# Design review: a nanobody against ABHD11

The starting design is a 117-residue nanobody (VHH) that sits against the sn-1-specific diacylglycerol lipase ABHD11 mainly through its CDR3 loop. All structures and mutation effects described here come from computational prediction, not measurement.

Target sequence: MLLNYQYDQAQDSHGTQKATLVLIHGLFGSLSNLGIIAREFQGKFNLLQIDVRNHGHSAHSDEMNYQLMAQDVLQTLDHLNIEKFIAIGHSMGGKIAMKLADLAQDRMQKMIVLDMTPFAYQENHHDQIFKALSAVENAQIESRKEATEIMRQYLKEEMVIQFLLKSFSKGKWLFNVQALFNHYADILSWENQQVNPIPALFIKGGNSPYISKAEHFSAIETQFSHSQVKVIEQVGHWLHAEKPAVVNQMISGFIE

Starting nanobody: EVQLVESGGGLVQPGRSLTLSCAASGFTFSETEMGWYRQAPGKQRELVAAIDSGRTDYADSVKGRFTISRDNAKNSIYLQMNSLRPEDTALYYCAAIEGWLFGRMYWGQGTQVTVSS

Computed backbone of the complex, before any changes:
């Protein structure tokens, strides 16, 4: 499918074409989630921010897997006549970038993955997010304050609640709750790929569990032969929101 | 508020045993993945053992010597460390993982284990 996007082209006074960064958000997110990164590189790169299928203002579908999500990104790139690019993905968006590296071959020049690995994580049955989302939807309310109060009955962390509510508009979720529920196990999972020599930077949050075990590091090493892993201490899964300057410096050092 | 309190560290001779304990509060213990991590001087913190719903995982360097267990009635995890080596000298941390979307690890203050001949 053609994704909803924001495309900012960079030009200099000499007409030199700039390289393109493709920014891919995580689960329950939207194209604005990586805005901190986009703003840092504005004017230095062409910037493509996308809404993944079933998110933001992109179309809803009952079909969702990494093959289809990566194909959507390629279709959107082709629509914009973007031949070569660098991908930056957070969480689920990192897995989309890793699948895209396989499909796009030489078109994808470098990859940055924020706090994710090419590893099949297991579903956490403590996750109350879908119950919270359904409770808000069933309440038939439009007030963000009322939605917040309902969500607090299911979720303990205010930061998670406020993140989800960024997609609550006029009494409705912009993301497709049912489709995401039906595909949640697949979104956490991964089918191993043949080794890819793409230059890859993985940035982990020091307090995040996503890159915290030997099997997570092994998944990176066995699937990406030119990878490096950098750690930002004392941050969690949302490292680009918690320490944006450090994340942006690491990205800049890798792509410039 | 999540709280993790380690105990049972100390100085021991090589070949001896220790049991570490971690008391947990502030979350649904029986449904939360728990683990032991260690940090030796000048080294990165590394996983020693993890336990989640009856499934366990061990670092290769401790397999066959260390055993993780959990007691849901006491909201506690344990690390039985047998056949201790000087290389096991480290600060040992209890860890809990809460939530998937924000994927957050909580840490105790740690308990020192020193293996010296």

Numbering is sequential along each chain and follows no antibody scheme. In CDR3, W100 lies against target Y121 and Y210, L101 meets target F28 and I129, and F102 rests on a hydrophobic patch of target V160, F163 and W238. Binder I97, M105 and framework W107 engage the target loop from N207 to S212.

Further out, binder E31 hydrogen-bonds to target H126, and binder E33 forms a salt bridge with target K213. Like charges also meet here, with binder D57 near target E215 and binder E98 near target E157. Each variant is built on the baseline, the best design up to that point, and compared with it.

## The CDR3 tip and the hydrophobic patch

The first variant combines W100N and G103M, and its predicted standing is far below the baseline. Binder W100 supplies ring contacts and a backbone hydrogen bond to target Y210, while G103 only grazes target P209. The variant has no reliable modelled placement, so the loss cannot be traced to a contact or to either mutation. Both are dropped.

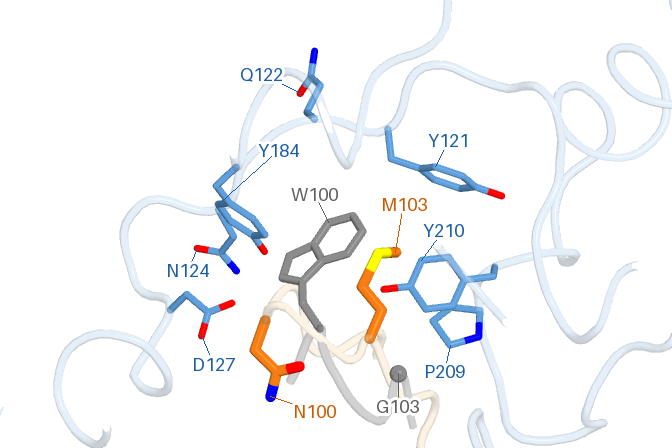
W100N and G103M, with old side chains in gray, new ones in orange, and target residues including Y121, P209 and Y210 in blue. Each close-up shows one of several predicted models, with close polar atoms joined by dashes; the description keeps to bonds found in a majority of the models.

For G103D alone, the predicted consequence is much worse binding. Aspartate adds bulk and charge where the binder has only backbone beside target P209, and no trustworthy complex emerges. The position may lack room for a side chain, or the loop may need a backbone shape that glycine adopts most easily. G103 stays.

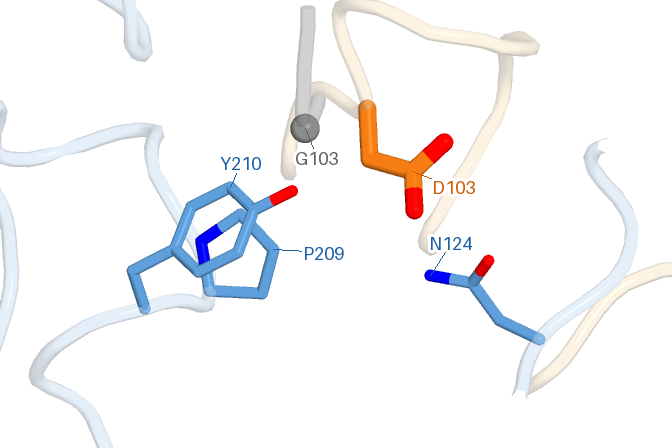
G103D beside target N124, P209 and Y210.

Benchmarked against the baseline, the variant with S53T and F102D ranks far lower for predicted binding. Binder S53, in CDR2, has no stable partner, whereas F102 lies on target V160, F163 and W238. Putting a carboxylate on that nonpolar surface is the likelier cause, although the mutations are not separated and the variant cannot be placed with confidence. Neither is kept.

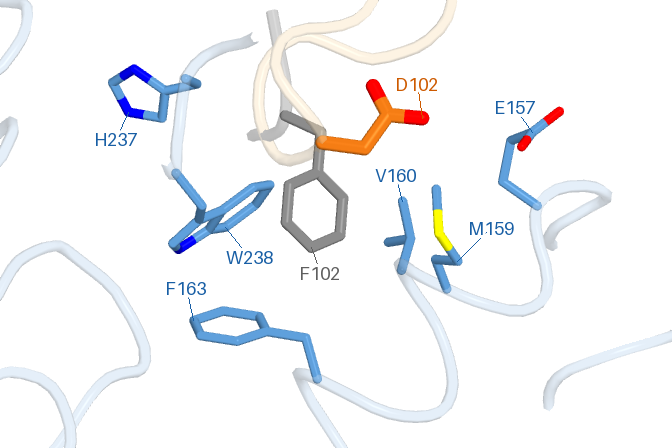
F102D among target M159, V160, F163 and W238.

The L101W variant is expected to bind less strongly than the baseline. Leucine fits against target F28 and I129, but with tryptophan the binding arrangement becomes uncertain. Both side chains are hydrophobic, which suggests that the size or shape of the indole is the difficulty. The starting design remains the baseline.

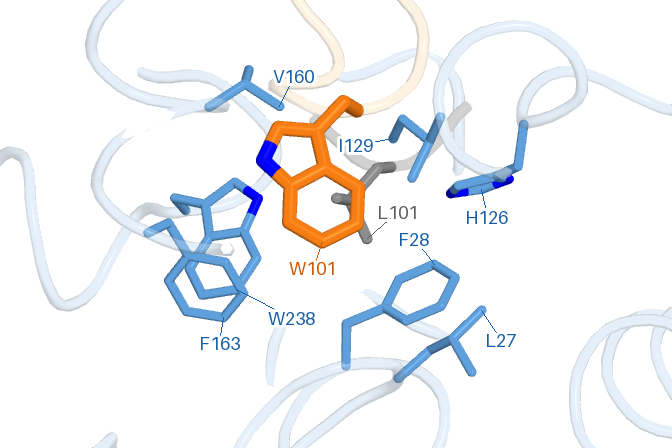
L101W with target F28, I129, F163 and W238.

With W100G as its only mutation, the next variant is predicted to outperform the baseline by a wide margin. Glycine gives up the ring contacts with target Y121 and Y210 and merely brushes target N124, D127 and Y210. Elsewhere, binder W107 gains a hydrogen bond to the backbone of target G206. These contacts hardly explain so large a gain; removing bulk and adding flexibility may let the loop settle better. W100G is carried forward.

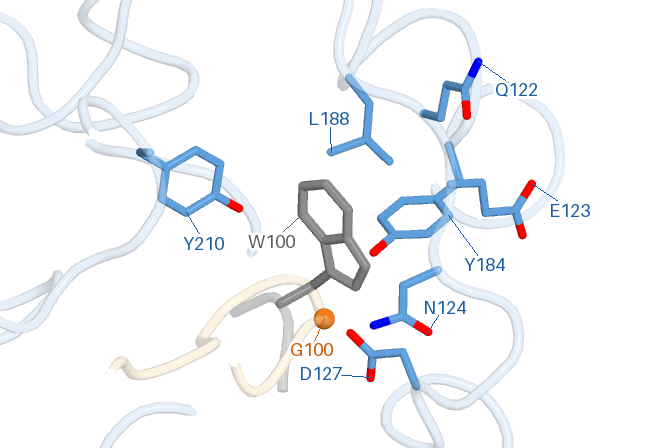
W100G near target N124, D127, Y184 and Y210.

The computed consequence of G99W is that binding improves. Where glycine only skims target N124, tryptophan lies against target Y121, H125, P209 and Y210, and the nanobody shifts. Binder Y37 gains a hydrogen bond to target S212, I97 settles on target P209, and L101 reaches target F163. In exchange, binder L101 loses target L27 and its backbone bond to Y210, and F102 leaves target I129. This ring-rich surface seems to accept a tryptophan more readily from position 99 than from 100. G99W joins the baseline.

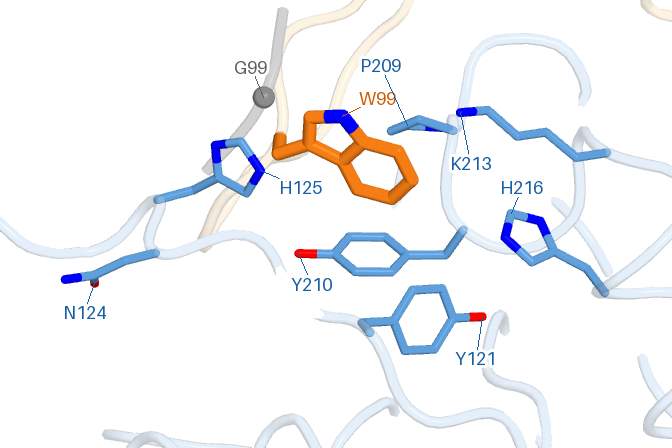
G99W with target Y121, H125, P209 and Y210.

## The charged rim and the target's N207 loop

Set against this baseline, the A50E variant ranks lower for predicted binding. The CDR2 alanine scarcely reaches target K213, and glutamate forms a salt bridge with it. However, binder E33 loses its own bridge to that lysine, and Y37 loses its hydrogen bond to target S212. The new pair appears to displace an existing one, and easing the like-charge approach of binder D57 to target E215 does not make up the difference. A50 stays.

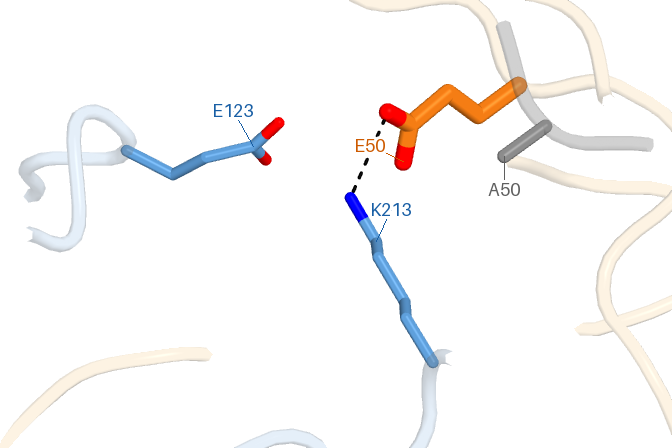
A50E beside target E123 and K213.

A variant carrying W99F, G100F, R104Y and M105I is modelled as binding far less strongly than the baseline. Binder F99 keeps most of the tryptophan's partners but trades target Y121 for E123. The backbone bond to target Y210 moves from position 100 to 99, and F100 makes only glancing contacts. Binder Y104 exchanges a salt bridge with target E242 for contacts with target N207, V235 and G236, while I105 preserves the methionine's interactions. Target K213 switches from binder E33 to D57. Renewed bulk at position 100 is a plausible cause, but it is not isolated. The set is dropped.

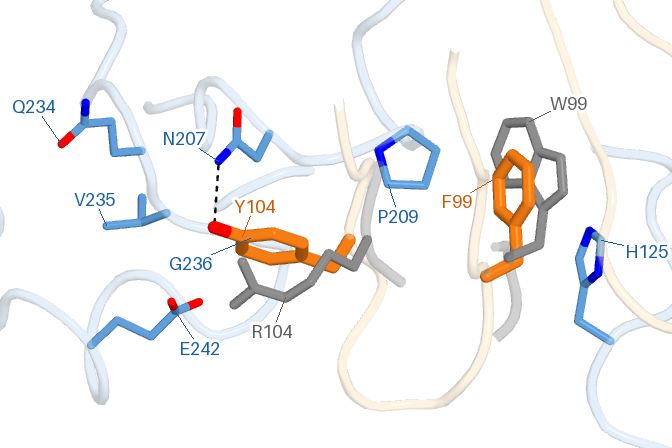
W99F and R104Y with target H125, N207, P209, V235 and E242.

The set D57E, E98K, L101I and R104Y outperforms the baseline in the prediction. Binder K98 turns a like-charge approach to target E157 into a salt bridge. The longer E57 takes over target K213 from binder E33, though it remains near target E215. Binder I101 keeps target I129, F163 and L164 and adds packing against W238, giving up F28 and a backbone bond to H126. Binder Y104 again loses the E242 bridge, hydrogen-bonds to target N207 and lies along V235 and G236.

Around these sites, binder E31 pairs with target K156, Q44 meets target F217, and L47 makes a main-chain bond with target S212, while W99 loses target Y121. The charge reversal at 98 is an appealing explanation, but no single mutation can take the credit. All four are carried forward.

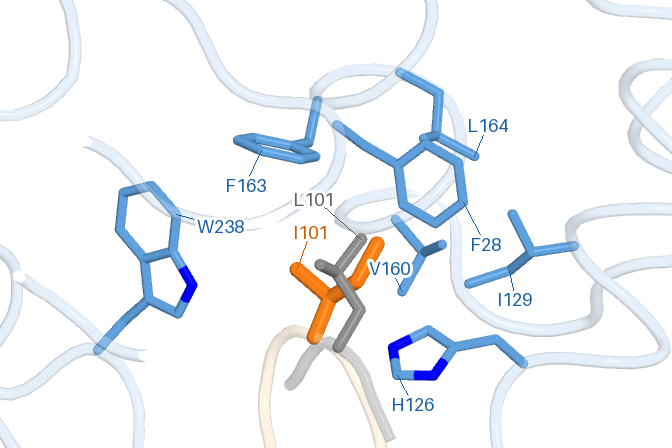
L101I among target F28, I129, F163, L164 and W238.

## CDR2 and the base of CDR3

With S53G, predicted binding holds at about the same level. Neither serine nor glycine makes a lasting contact with the target, so the hydroxyl appears to contribute little. The baseline keeps S53.

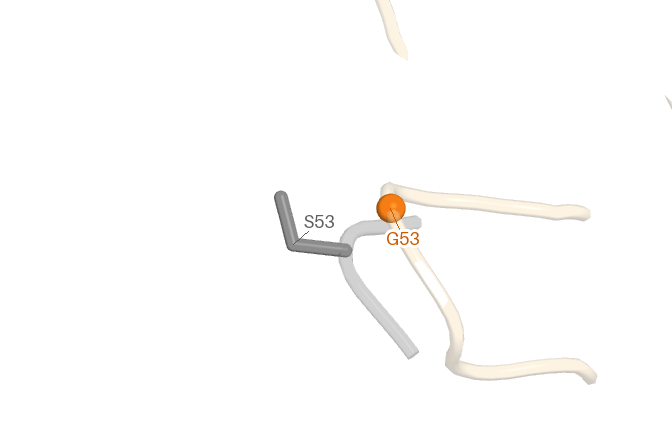
S53G, with no target residue close enough to be drawn.

Compared with the baseline, the G54D variant ranks about equally for computed binding. This CDR2 position stays clear of the target before and after, and the added charge presumably faces solvent. The mutation is not adopted.

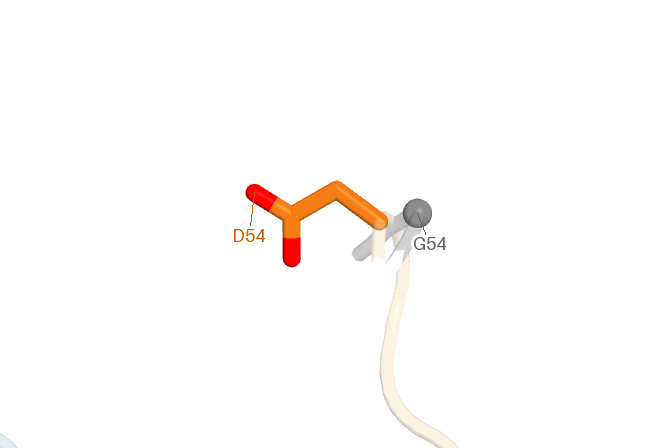
G54D, with no target residue within drawing distance.

The variant with D52K and M105I is predicted to bind more strongly than the baseline. Binder position 52 has no persistent partner with either charge. Like methionine, I105 lies along target N207, S208 and P209 and keeps the main-chain hydrogen bond to N207, while binder Y37 loses its hydrogen bond to target S212. The contacts do not explain the gain. Longer-range electrostatics or a backbone stiffened by the branched isoleucine could contribute. Both mutations enter the baseline.

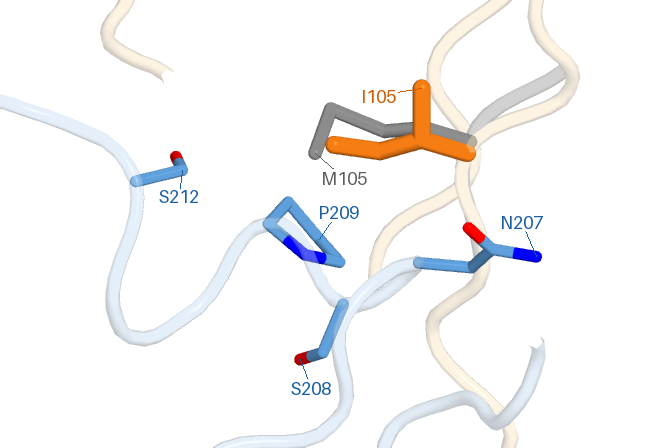
M105I along target N207, S208, P209 and S212.

## The CDR3 contact surface and neighbouring CDR1

Together, E31D and I101E give a variant predicted to underperform the baseline. The shorter D31 loses the salt bridge to target K156. Binder E101 gains a hydrogen bond to target H126 and keeps its contact with F163 and backbone bond to W238, but no longer lies against I129 or L164. Either the broken ion pair or a charge in a hydrophobic site could account for the decline. Neither mutation is kept.

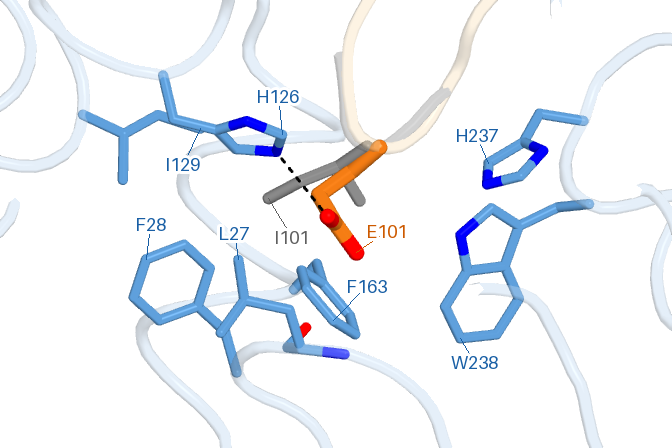
I101E with target H126, I129, F163 and W238.

When G100R and Y104N are introduced, modelled binding worsens. Binder R100 reaches target Q128, I129 and L155 and forms a salt bridge with E157, but the glycine's backbone bond to target Y210 disappears and binder K98 loses E157. Binder I101 trades target L164 for V160. The small N104 only grazes the surface that tyrosine covers and lacks its hydrogen bond to target N207. As with A50E, a new salt bridge replaces an old one, though either mutation could be responsible here. Both are dropped.

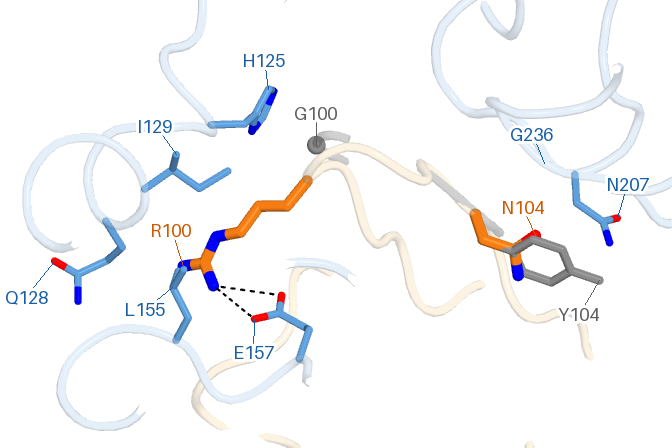
G100R and Y104N with target Q128, I129, L155, E157, N207 and G236.

Benchmarked against the baseline, the I101L variant ranks about the same for predicted binding. Leucine retains target I129, F163 and L164 and the backbone bond to W238, and it also touches F28 and H126. The site seems to accept either isomer, which suggests that L101I was not the main source of the earlier combined gain. I101 stays.

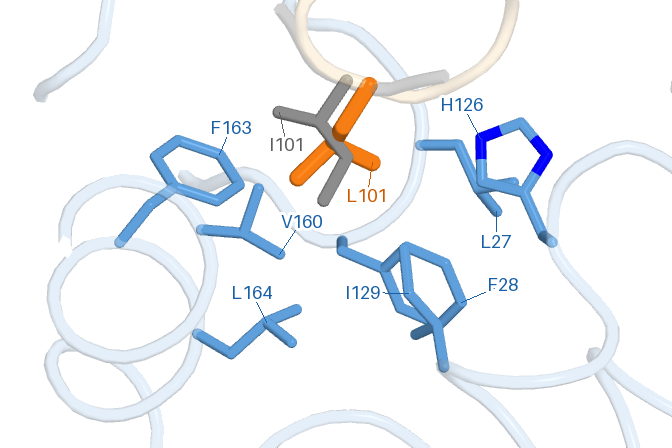
I101L among target F28, H126, I129, F163 and L164.

The K98Y variant is expected to bind about as strongly as the baseline. The salt bridge to target E157 is lost, and tyrosine makes only a faint contact with target P209. The bridge therefore looks dispensable. If E98K helped earlier, removing the acid may have mattered more than adding a base. K98 is retained.

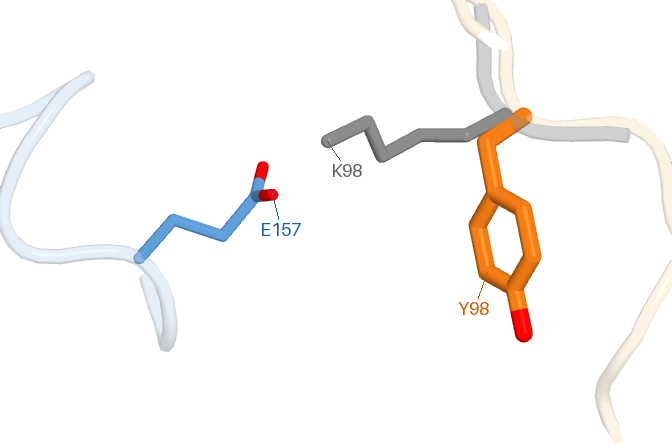
K98Y beside target E157.

For the pair E33N and G103I, the predicted standing is far below the baseline. N33 removes a like-charge approach to target E123 and finds no regular partner. I103 presses against target P209 and Y210, but the glycine's main-chain hydrogen bond with target H237 is lost. In the binder framework, Y37 leaves target S212 and E46 leaves target A214 and F217, although W107 gains a bond to the backbone of target G206. Given the result for G103D alone, replacing the glycine is the likelier cause. Neither mutation is adopted.

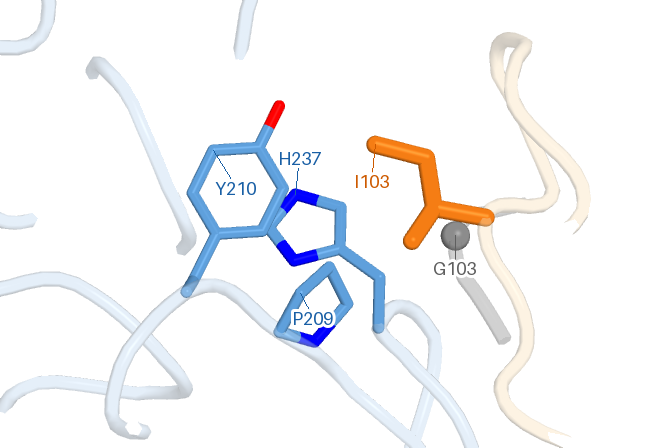
G103I with target P209, Y210 and H237.

## The whole interface

The best design overall carries D52K, D57E, E98K, G99W, W100G, L101I, R104Y and M105I. It ranks far above the starting nanobody for predicted binding, and its interface is modelled with confidence.

Final nanobody: EVQLVESGGGLVQPGRSLTLSCAASGFTFSETEMGWYRQAPGKQRELVAAIKSGRTEYADSVKGRFTISRDNAKNSIYLQMNSLRPEDTALYYCAAIKWGIFGYIYWGQGTQVTVSS

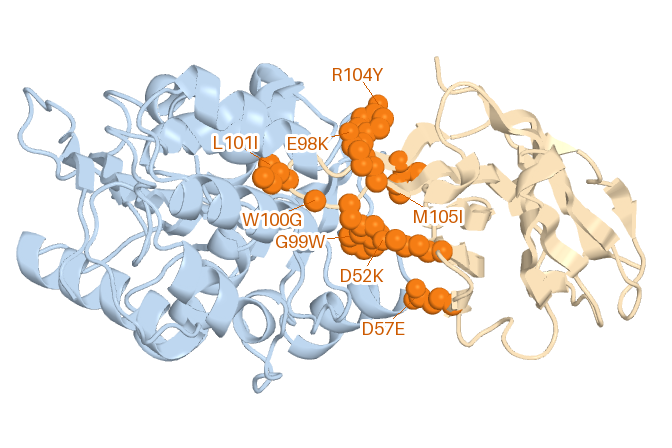
The final complex, with the target in pale blue, the binder in pale orange, and side chains that differ from the start as orange spheres.

The predictions favor a CDR3 that places hydrophobic side chains between and beside glycines. Tryptophan at 99 covers target H125, P209 and Y210. Isoleucine or leucine at 101 suits target I129, F163 and L164, and phenylalanine at 102 rests on target M159, V160, F163 and W238. Glycines at 100 and 103 make backbone hydrogen bonds with target Y210 and H237, respectively. Single mutations support W99 and both glycines most directly.

Around this core, the favored design holds the target's N207 loop with Y104, I105 and W107, and lays framework residues along target S212 to F217. Binder acids at 31 and 57 pair with target K156 and K213, though these and the choices at 52, 104 and 105 are tested only in combinations. Lysine and tyrosine serve about equally at 98, and the mutations tried singly at 53 and 54 make little difference.

The predictions disfavor a side chain at 103, bulk at 100, tryptophan at 101 and, on the evidence of paired mutations, acids at 101 or 102. They also give no reason to add a salt bridge that merely takes a target partner from another binder residue.